The binder in this study covered a largely helical surface of a bacterial DUF3109 family protein, where nonpolar side chains lay among charged ones and exposed backbone groups. The binder was a nanobody of 122 residues, numbered here sequentially rather than by an antibody scheme. All structures and outcomes were computed, so they are predictions of binding, not measurements.

Target sequence: MKKFIIDDRIFTVKFSCDVNKCKGACCTLKGAGGAPLLEEEVKIVKRNIEKAKKYLTDEHISALNEYGFYEKSNTDYTLNSVNDKECVFAYYENGIANCSFQKAFLEGESDFIKPVSCHLFPVRIHGLKRNIMKYESIYECEDALDKGIMENTTIFEFAKEALIREYGSKLYIELKNKYLNNY

Starting nanobody: QVQLVETGGGLVQAGGSLRLSCAASGNIGFILEQGWYRQAPGKQRELVAAINGGGSTEYADSVQGRFTISRDNAKNAVYLQMNSLTPEDTAVYFCNAQSLSRGSSGTATDYWGQGTQVTVSS

Here is the predicted structure of the unmutated complex.
């Protein structure tokens, strides 16, 4: 079993967001850069970029053409942003940031739903061995906290599908049995 | 309509090998994990092997080193190579896929095949 260093808040904080929409969280930049992107995901994004562009504004398309979609710093890949805020692949609908890849997937135009880091949010994976799980708290997600309380859903449970995607069902169940029942 | 179809089961003598195949039809959506489960008479269904979207694999302790799961992403197909079979491997083997459908609320749907019989004789 892979050993993790896990932020206790992943098992204690209640959190739930709409399944098909990011409330700006995974599409909103924090700190010095954009959302993490795995090296192997660069090719996947390239294969799907034209499908995502269908939903982007001219401003975002211009940014993609001029700057591309990612930057590399040391061993890290991060998605580029527009206006030092939203992901280059974000578009707004009713004031809420949405992922253009997820939109294309929902419309049946692609088989790629979104980068894994965006699927995992608000769980962030750190460390050279990707064995550190932390909760990334941002103010744009305050409604998700209220919804999580209403639904009695922890961050860990909210991220189930993303955790299965990244680590598999066996590990998810092992973490549930080891940690969730202790909080 | 998603359907999973297993092939490759049958009768084999102890020490032999079989290769199971599972093909998905229809629009399965975004696959989170695929796997093989088995159920012997009078026992509960148990995980044999799984492979997730990132290519990480898991195996039951009883099959580790003898069985190998693999995947062909272009065909949405998953395979189970079973070597050094013993009578204790006799069971119905089921293909499973967990996926996010395009109409779902972000909750995965489990799809199961009808199963294929594997019988290992001594």
């Amino acid at each position: 079993m892979k050993k993790f260093i896990i932020d206790d808040r992943i098992f204690t904080v209640k959190f739930s967001c709409d399944v098909n929409k990011c409330k700006g969280a995974c599409c909103t930049l924090k700190g010095a850069g954009g959302a993490p992107l795995l090296e192997e995901e660069v090719k996947i994004v390239k294969r799907n970029i034209e499908k995502a562009k269908k939903y982007l504004t001219d401003e975002h398309i211009s940014a993609l053409n001029e700057y591309g979609f990612y930057e590399k710093s040391n061993t890290d890949y991060t998605l580029n942003s527009v206006n030092d805020k939203e992901c280059v692949f974000a578009y707004y609908e009713n004031g809420i940031a949405n992922c253009s890849f997820q939109k294309a997937f929902l419309e049946g135009e692609s088989d790629f739903i979104k980068p894994v880091s965006c699927h995992l949010f608000p769980v962030r994976i750190h460390g050279l061995k990707r064995n550190i799980m932390k909760y990334e708290s941002i103010y744009e997600c305050e409604d998700a906290l209220d919804k999580g309380i209403m639904e009695n859903t922890t961050i860990f449970e909210f991220a189930k599908e993303a955790l299965i995607r990244e680590y598999g069902s066996k590990l998810y169940i092992e973490l549930k049995n080891k940690y969730l029942n202790n909080y | 309509q998603v359907q999973l179809v297993e092939t490759g089961g049958g009768l084999v003598q102890a020490g032999g090998s079989l290769r199971l195949s599972c093909a998905a039809s229809g629009n399965i959506g975004f696959i989170l994990e695929q796997g093989w489960y088995r159920q012997a008479p009078g026992k509960q269904r148990e995980l044999v092997a799984a492979i997730n979207g990132g290519g990480s694999t898991e195996y039951a302790d009883s099959v580790q080193g003898r069985f190998t799961i693999s995947r062909d992403n272009a065909k949405n197909a998953v395979y189970l190579q079973m070597n050094s079979l013993t009578p204790e491997d006799t069971a119905v083997y089921f293909c499973n896929a967990q996926s996010l459908s395009r109409g779902s609320s972000g909750t995965a749907t489990d799809y199961w095949g009808q199963g294929t019989q594997v019988t290992v004789s001594s």

Each round mutated the parent sequence, meaning the best design up to that point.

## Round 1: F30H

F30H scored far below the starting design. In CDR1, Phe30 had rested against the target's Phe105, Ile113 and Arg165, whereas the histidine variant could not be placed reliably. Histidine is more polar and probably suited this greasy patch poorly.

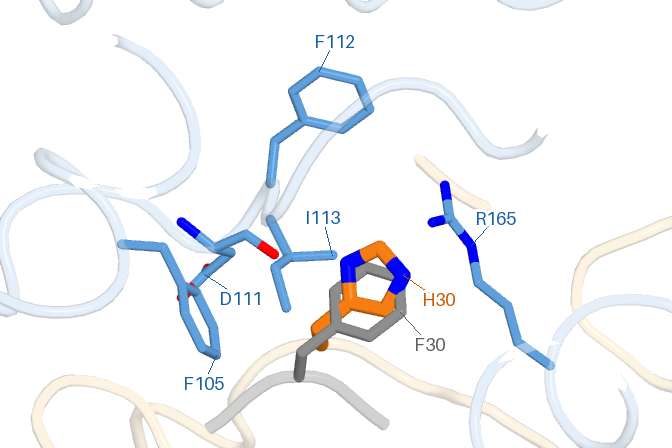
F30H beside target Phe105, Ile113 and Arg165, with the old side chain gray, the new one orange and target residues blue. Dashes in these pictures mark polar contacts in a single prediction; only those that persist from model to model count as bonds in the text.

## Round 2: L32Y, G53D, S104T

Computed binding fell sharply with L32Y, G53D and S104T, and the binding position became uncertain. Leu32 in CDR1 had lain against target Glu161 and Arg165, Gly53 in CDR2 had grazed Arg165, and Ser104 in CDR3 had no lasting contact. Tyrosine or aspartate may have crowded Arg165, but neither was tested alone.

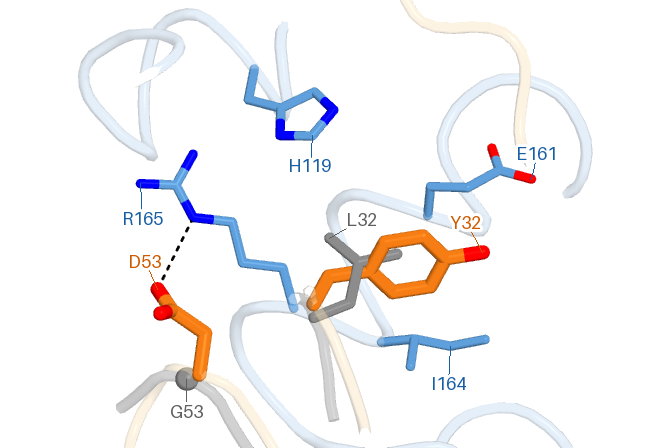
L32Y and G53D near target Glu161, Ile164 and Arg165.

## Round 3: E33F

The predicted effect of E33F was strongly negative, leaving no dependable complex. Glu33 in CDR1 had touched target Ile164, Gly168 and Ser169, hydrogen-bonding to both the backbone and side chain of Ser169. A phenyl ring cannot make those bonds, which likely explained the loss.

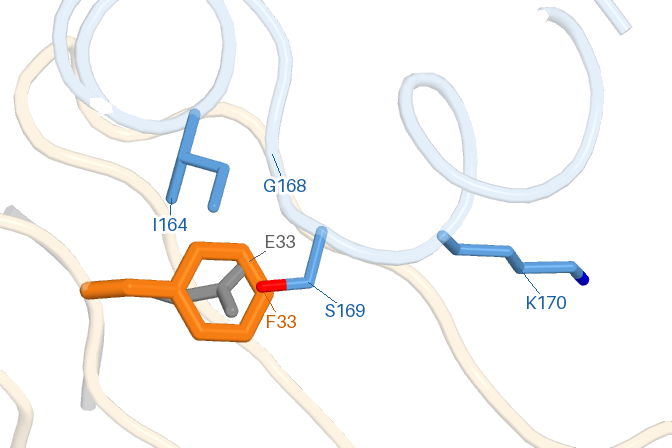
E33F, overlaid on the parent's pose, near target Ile164, Gly168 and Ser169.

## Round 4: G29S, L32T, Y59H

Together, G29S, L32T and Y59H scored well below the parent, with no clear docking. The binder's Gly29 and Tyr59 had only brushed target Phe105 and Lys170, respectively. Shorter, more polar threonine may have covered Glu161 and Arg165 less well than Leu32, though any of the mutations could have contributed.

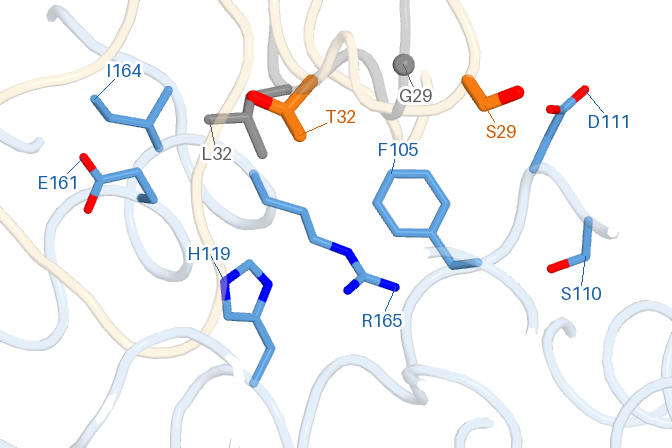
L32T and G29S, overlaid on the parent's pose, near target Phe105, Glu161 and Arg165.

## Round 5: F30Y, L32Y, G54L

F30Y, L32Y and G54L were expected to hurt badly, and the model found no convincing placement. Both tyrosines put larger, hydroxyl-bearing side chains where CDR1 met target Arg165, perhaps disturbing the fit. Gly54 in CDR2 had only skimmed that arginine, and leucine's own effect could not be separated.

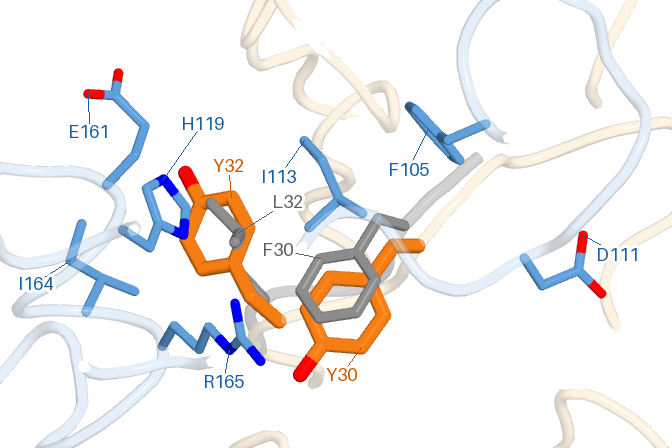
L32Y and F30Y, overlaid on the parent's pose, near target Phe105, Ile113 and Arg165.

## Round 6: F30Y, L32D, G106K

With F30Y, L32D and G106K, computed binding dropped steeply and the pose was unresolved. Aspartate at 32 may have been repelled by target Glu161, which leucine had touched. Lysine, replacing a CDR3 glycine at the fringe of Glu161, offered an opposite charge but did not rescue the combination. The starting design remained the parent.

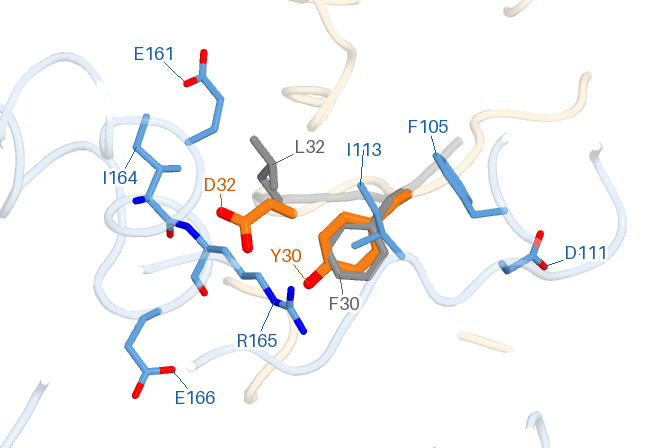
L32D and F30Y, overlaid on the parent's pose, near target Phe105, Glu161 and Arg165.

## Round 7: F30M, A108S

F30M with A108S scored above the parent and replaced it. Met30 kept phenylalanine's contacts with target Phe105, Ile113 and Arg165 and added Asp111. In CDR3, Ala108 had hydrogen-bonded to target Glu161 through its backbone, while Ser108 both bonded to and leaned against it. The binder's Leu100 also reached Phe105 and Ile113, although its Gln98 lost a hydrogen bond to Ser169. Flexible, nonpolar methionine plausibly let the patch fit more closely, but neither mutation could be credited alone.

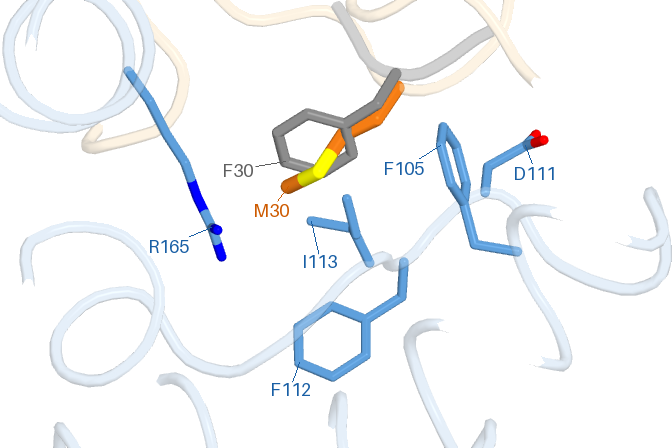
F30M among target Phe105, Asp111, Phe112, Ile113 and Arg165.

## Round 8: G29S, T107Y

G29S and T107Y had a large negative predicted effect and gave no trustworthy pose. Both sites were peripheral, with Gly29 near target Phe105 and Asp111, and Thr107 in CDR3 near Glu161. Such faint contacts did not explain the result.

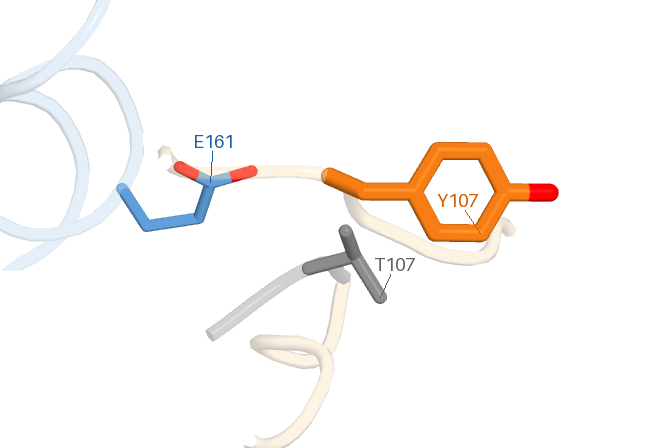
T107Y, overlaid on the parent's pose, near target Glu161.

## Round 9: N52Q, L100G, R102Y

Computed binding went far down with N52Q, L100G and R102Y, and the docking was unreliable. Asn52 in CDR2 had hydrogen-bonded to the target backbone at Arg165 and Glu166. In CDR3, Leu100 had covered Phe105, Ile113 and Glu161, while Arg102 had bonded to the backbone of Phe105 and Ser110 and formed a salt bridge with Asp111. Losing leucine's bulk and arginine's charge together was probably costly.

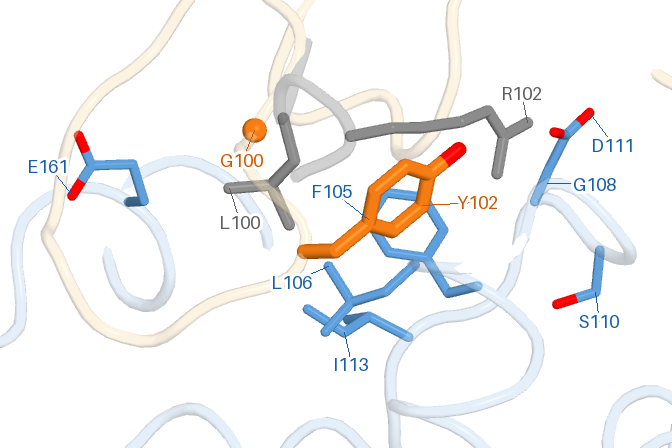
R102Y and L100G, overlaid on the parent's pose, near target Phe105, Asp111 and Ile113.

## Round 10: G29S, G53L

The G29S and G53L variant scored far lower than the parent and had no well-defined placement. The binder's Gly53 now shared a backbone hydrogen bond with target Arg165, an approach that leucine may have obstructed. However, G29S had appeared in other failed combinations and could also have been responsible.

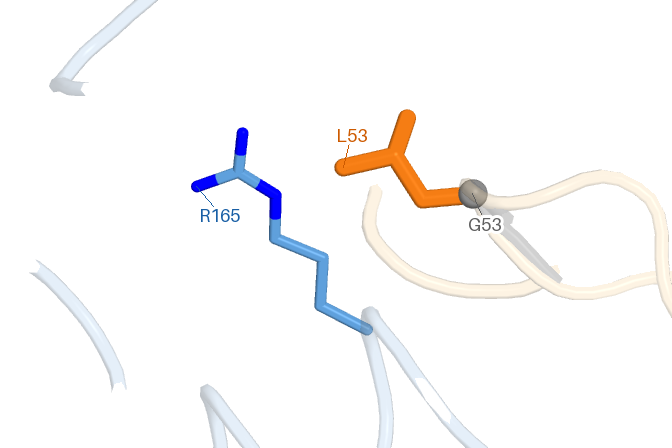
G53L, overlaid on the parent's pose, beside target Arg165.

## Round 11: L100K

L100K was expected to hurt substantially. Lys100 formed a salt bridge with target Glu161 and still touched Phe105, but gave up leucine's contact with Ile113. Nearby, the binder's Arg102 lost its hold on Phe105 and its hydrogen bond to Ser110, though it pressed closer to Asp111 and Gly103 gained a backbone bond to Phe105. The new charge pair apparently could not repay the lost nonpolar contact and rearranged loop.

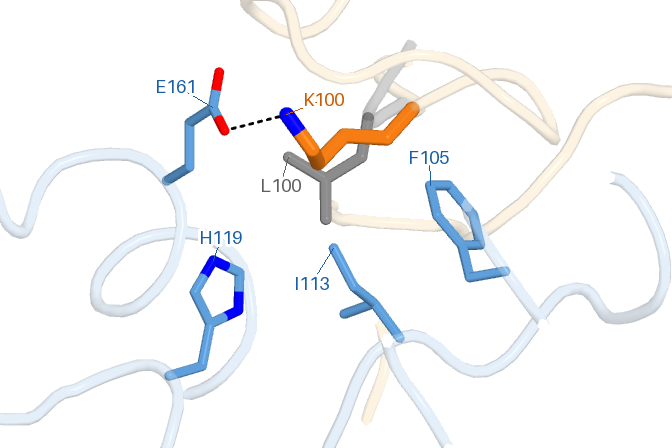
L100K among target Phe105, Ile113, His119 and Glu161.

## Round 12: N52S

N52S raised computed binding and was carried forward. Ser52 kept asparagine's hydrogen bond to the backbone of target Glu166 but lost those contacts it had made with Arg165 and Gly168. The binder's Ser56 came to rest on Tyr167, while its Ser108 drew away from Glu161. The smaller side chain may have let CDR2 settle better, although the contacts alone did not clearly explain the gain.

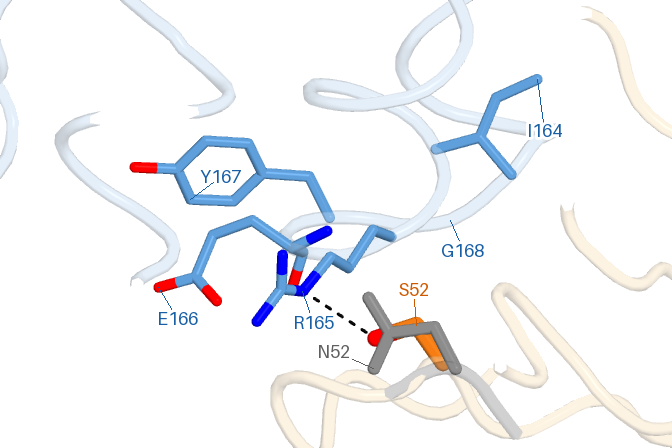
N52S beside target Arg165, Glu166, Tyr167 and Gly168.

## Round 13: S101Y, S108R

For S101Y with S108R, the predicted effect was heavily negative, and no credible complex emerged. These CDR3 serines had made only glancing contact with target Phe105 and Glu161, respectively. An aromatic partner and an opposite charge looked suitable chemically, but their bulk may have distorted the loop.

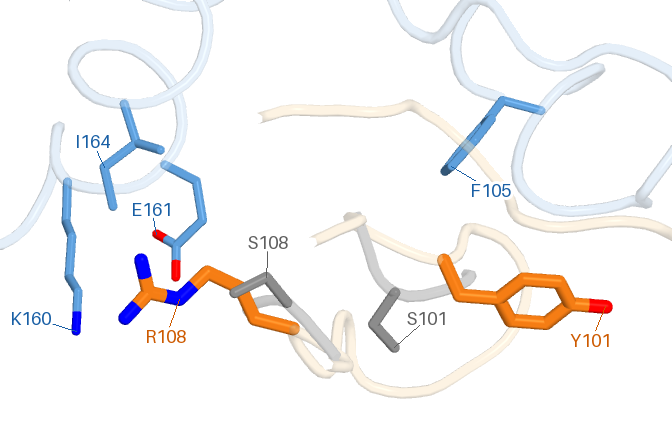
S101Y and S108R, overlaid on the parent's pose, near target Phe105 and Glu161.

## Round 14: E33N, G54N, S108E

E33N, G54N and S108E scored far beneath the parent, with the binding position in doubt. Asn33 may have been too short to keep glutamate's bonds to target Ser169, and Glu108 brought like charge toward Glu161. Asn54 replaced a glycine whose backbone had bonded to Arg165. The individual effects remained unknown.

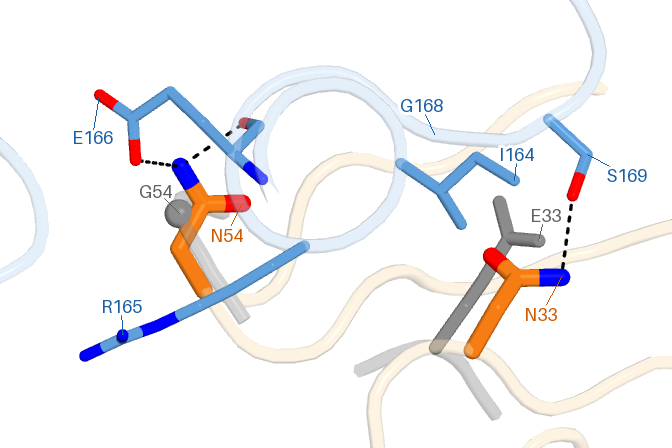
E33N and G54N near target Arg165, Glu166 and Ser169.

## Round 15: G53A, G54L, G106L

Computed binding went up with G53A, G54L and G106L, and all were kept. Ala53 and Leu54 preserved the glycines' backbone bonds to target Arg165 while adding side-chain contact with it, and Leu54 also reached Val116 and Glu166. Leu106 met Val19 and Ile113, where glycine had merely grazed Glu161. The binder's Ser52 now touched Tyr167, and its Ser56 bonded to that residue's backbone.

Added nonpolar contact probably drove the gain, though no mutation was isolated. G54L had also been part of round 5, showing that a failed combination need not rule out each member.

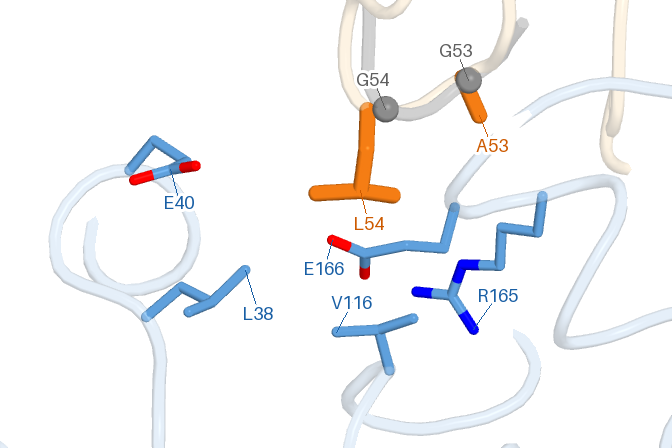
G54L and G53A near target Val116, Arg165 and Glu166.

## What the target asks of a binder

The best design carried F30M, N52S, G53A, G54L, G106L and A108S. It scored far above the start, with a confidently predicted interface.

Final nanobody: QVQLVETGGGLVQAGGSLRLSCAASGNIGMILEQGWYRQAPGKQRELVAAISALGSTEYADSVQGRFTISRDNAKNAVYLQMNSLTPEDTAVYFCNAQSLSRGSSLTSTDYWGQGTQVTVSS

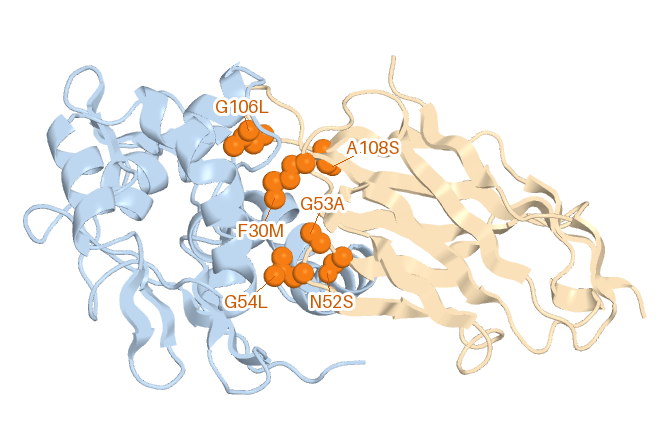
The final complex, with the target pale blue, the binder pale orange and side chains that differ from the start as orange spheres.

The predictions favored nonpolar, aliphatic side chains over the target's Phe105, Ile113 and Val19, supplied by Met30, Leu100 and Leu106, with Arg102 pairing with Asp111 at the rim. Around target Arg165 they favored Leu32, a small residue at 53 and leucine at 54, with backbone hydrogen bonds intact. The target's stretch from Glu166 to Lys170 was matched by polar partners: small serines at 52 and 56, Glu33 and Gln98 for Ser169, and Glu58 for a salt bridge with Lys170.

The clearest changes to avoid were histidine at 30, phenylalanine at 33 and lysine at 100, each strongly unfavorable alone in the predictions. Replacing Gly29, Leu32 or Arg102, or adding bulk at 53, 101, 107 or 108, also fared poorly, but only ever alongside other mutations.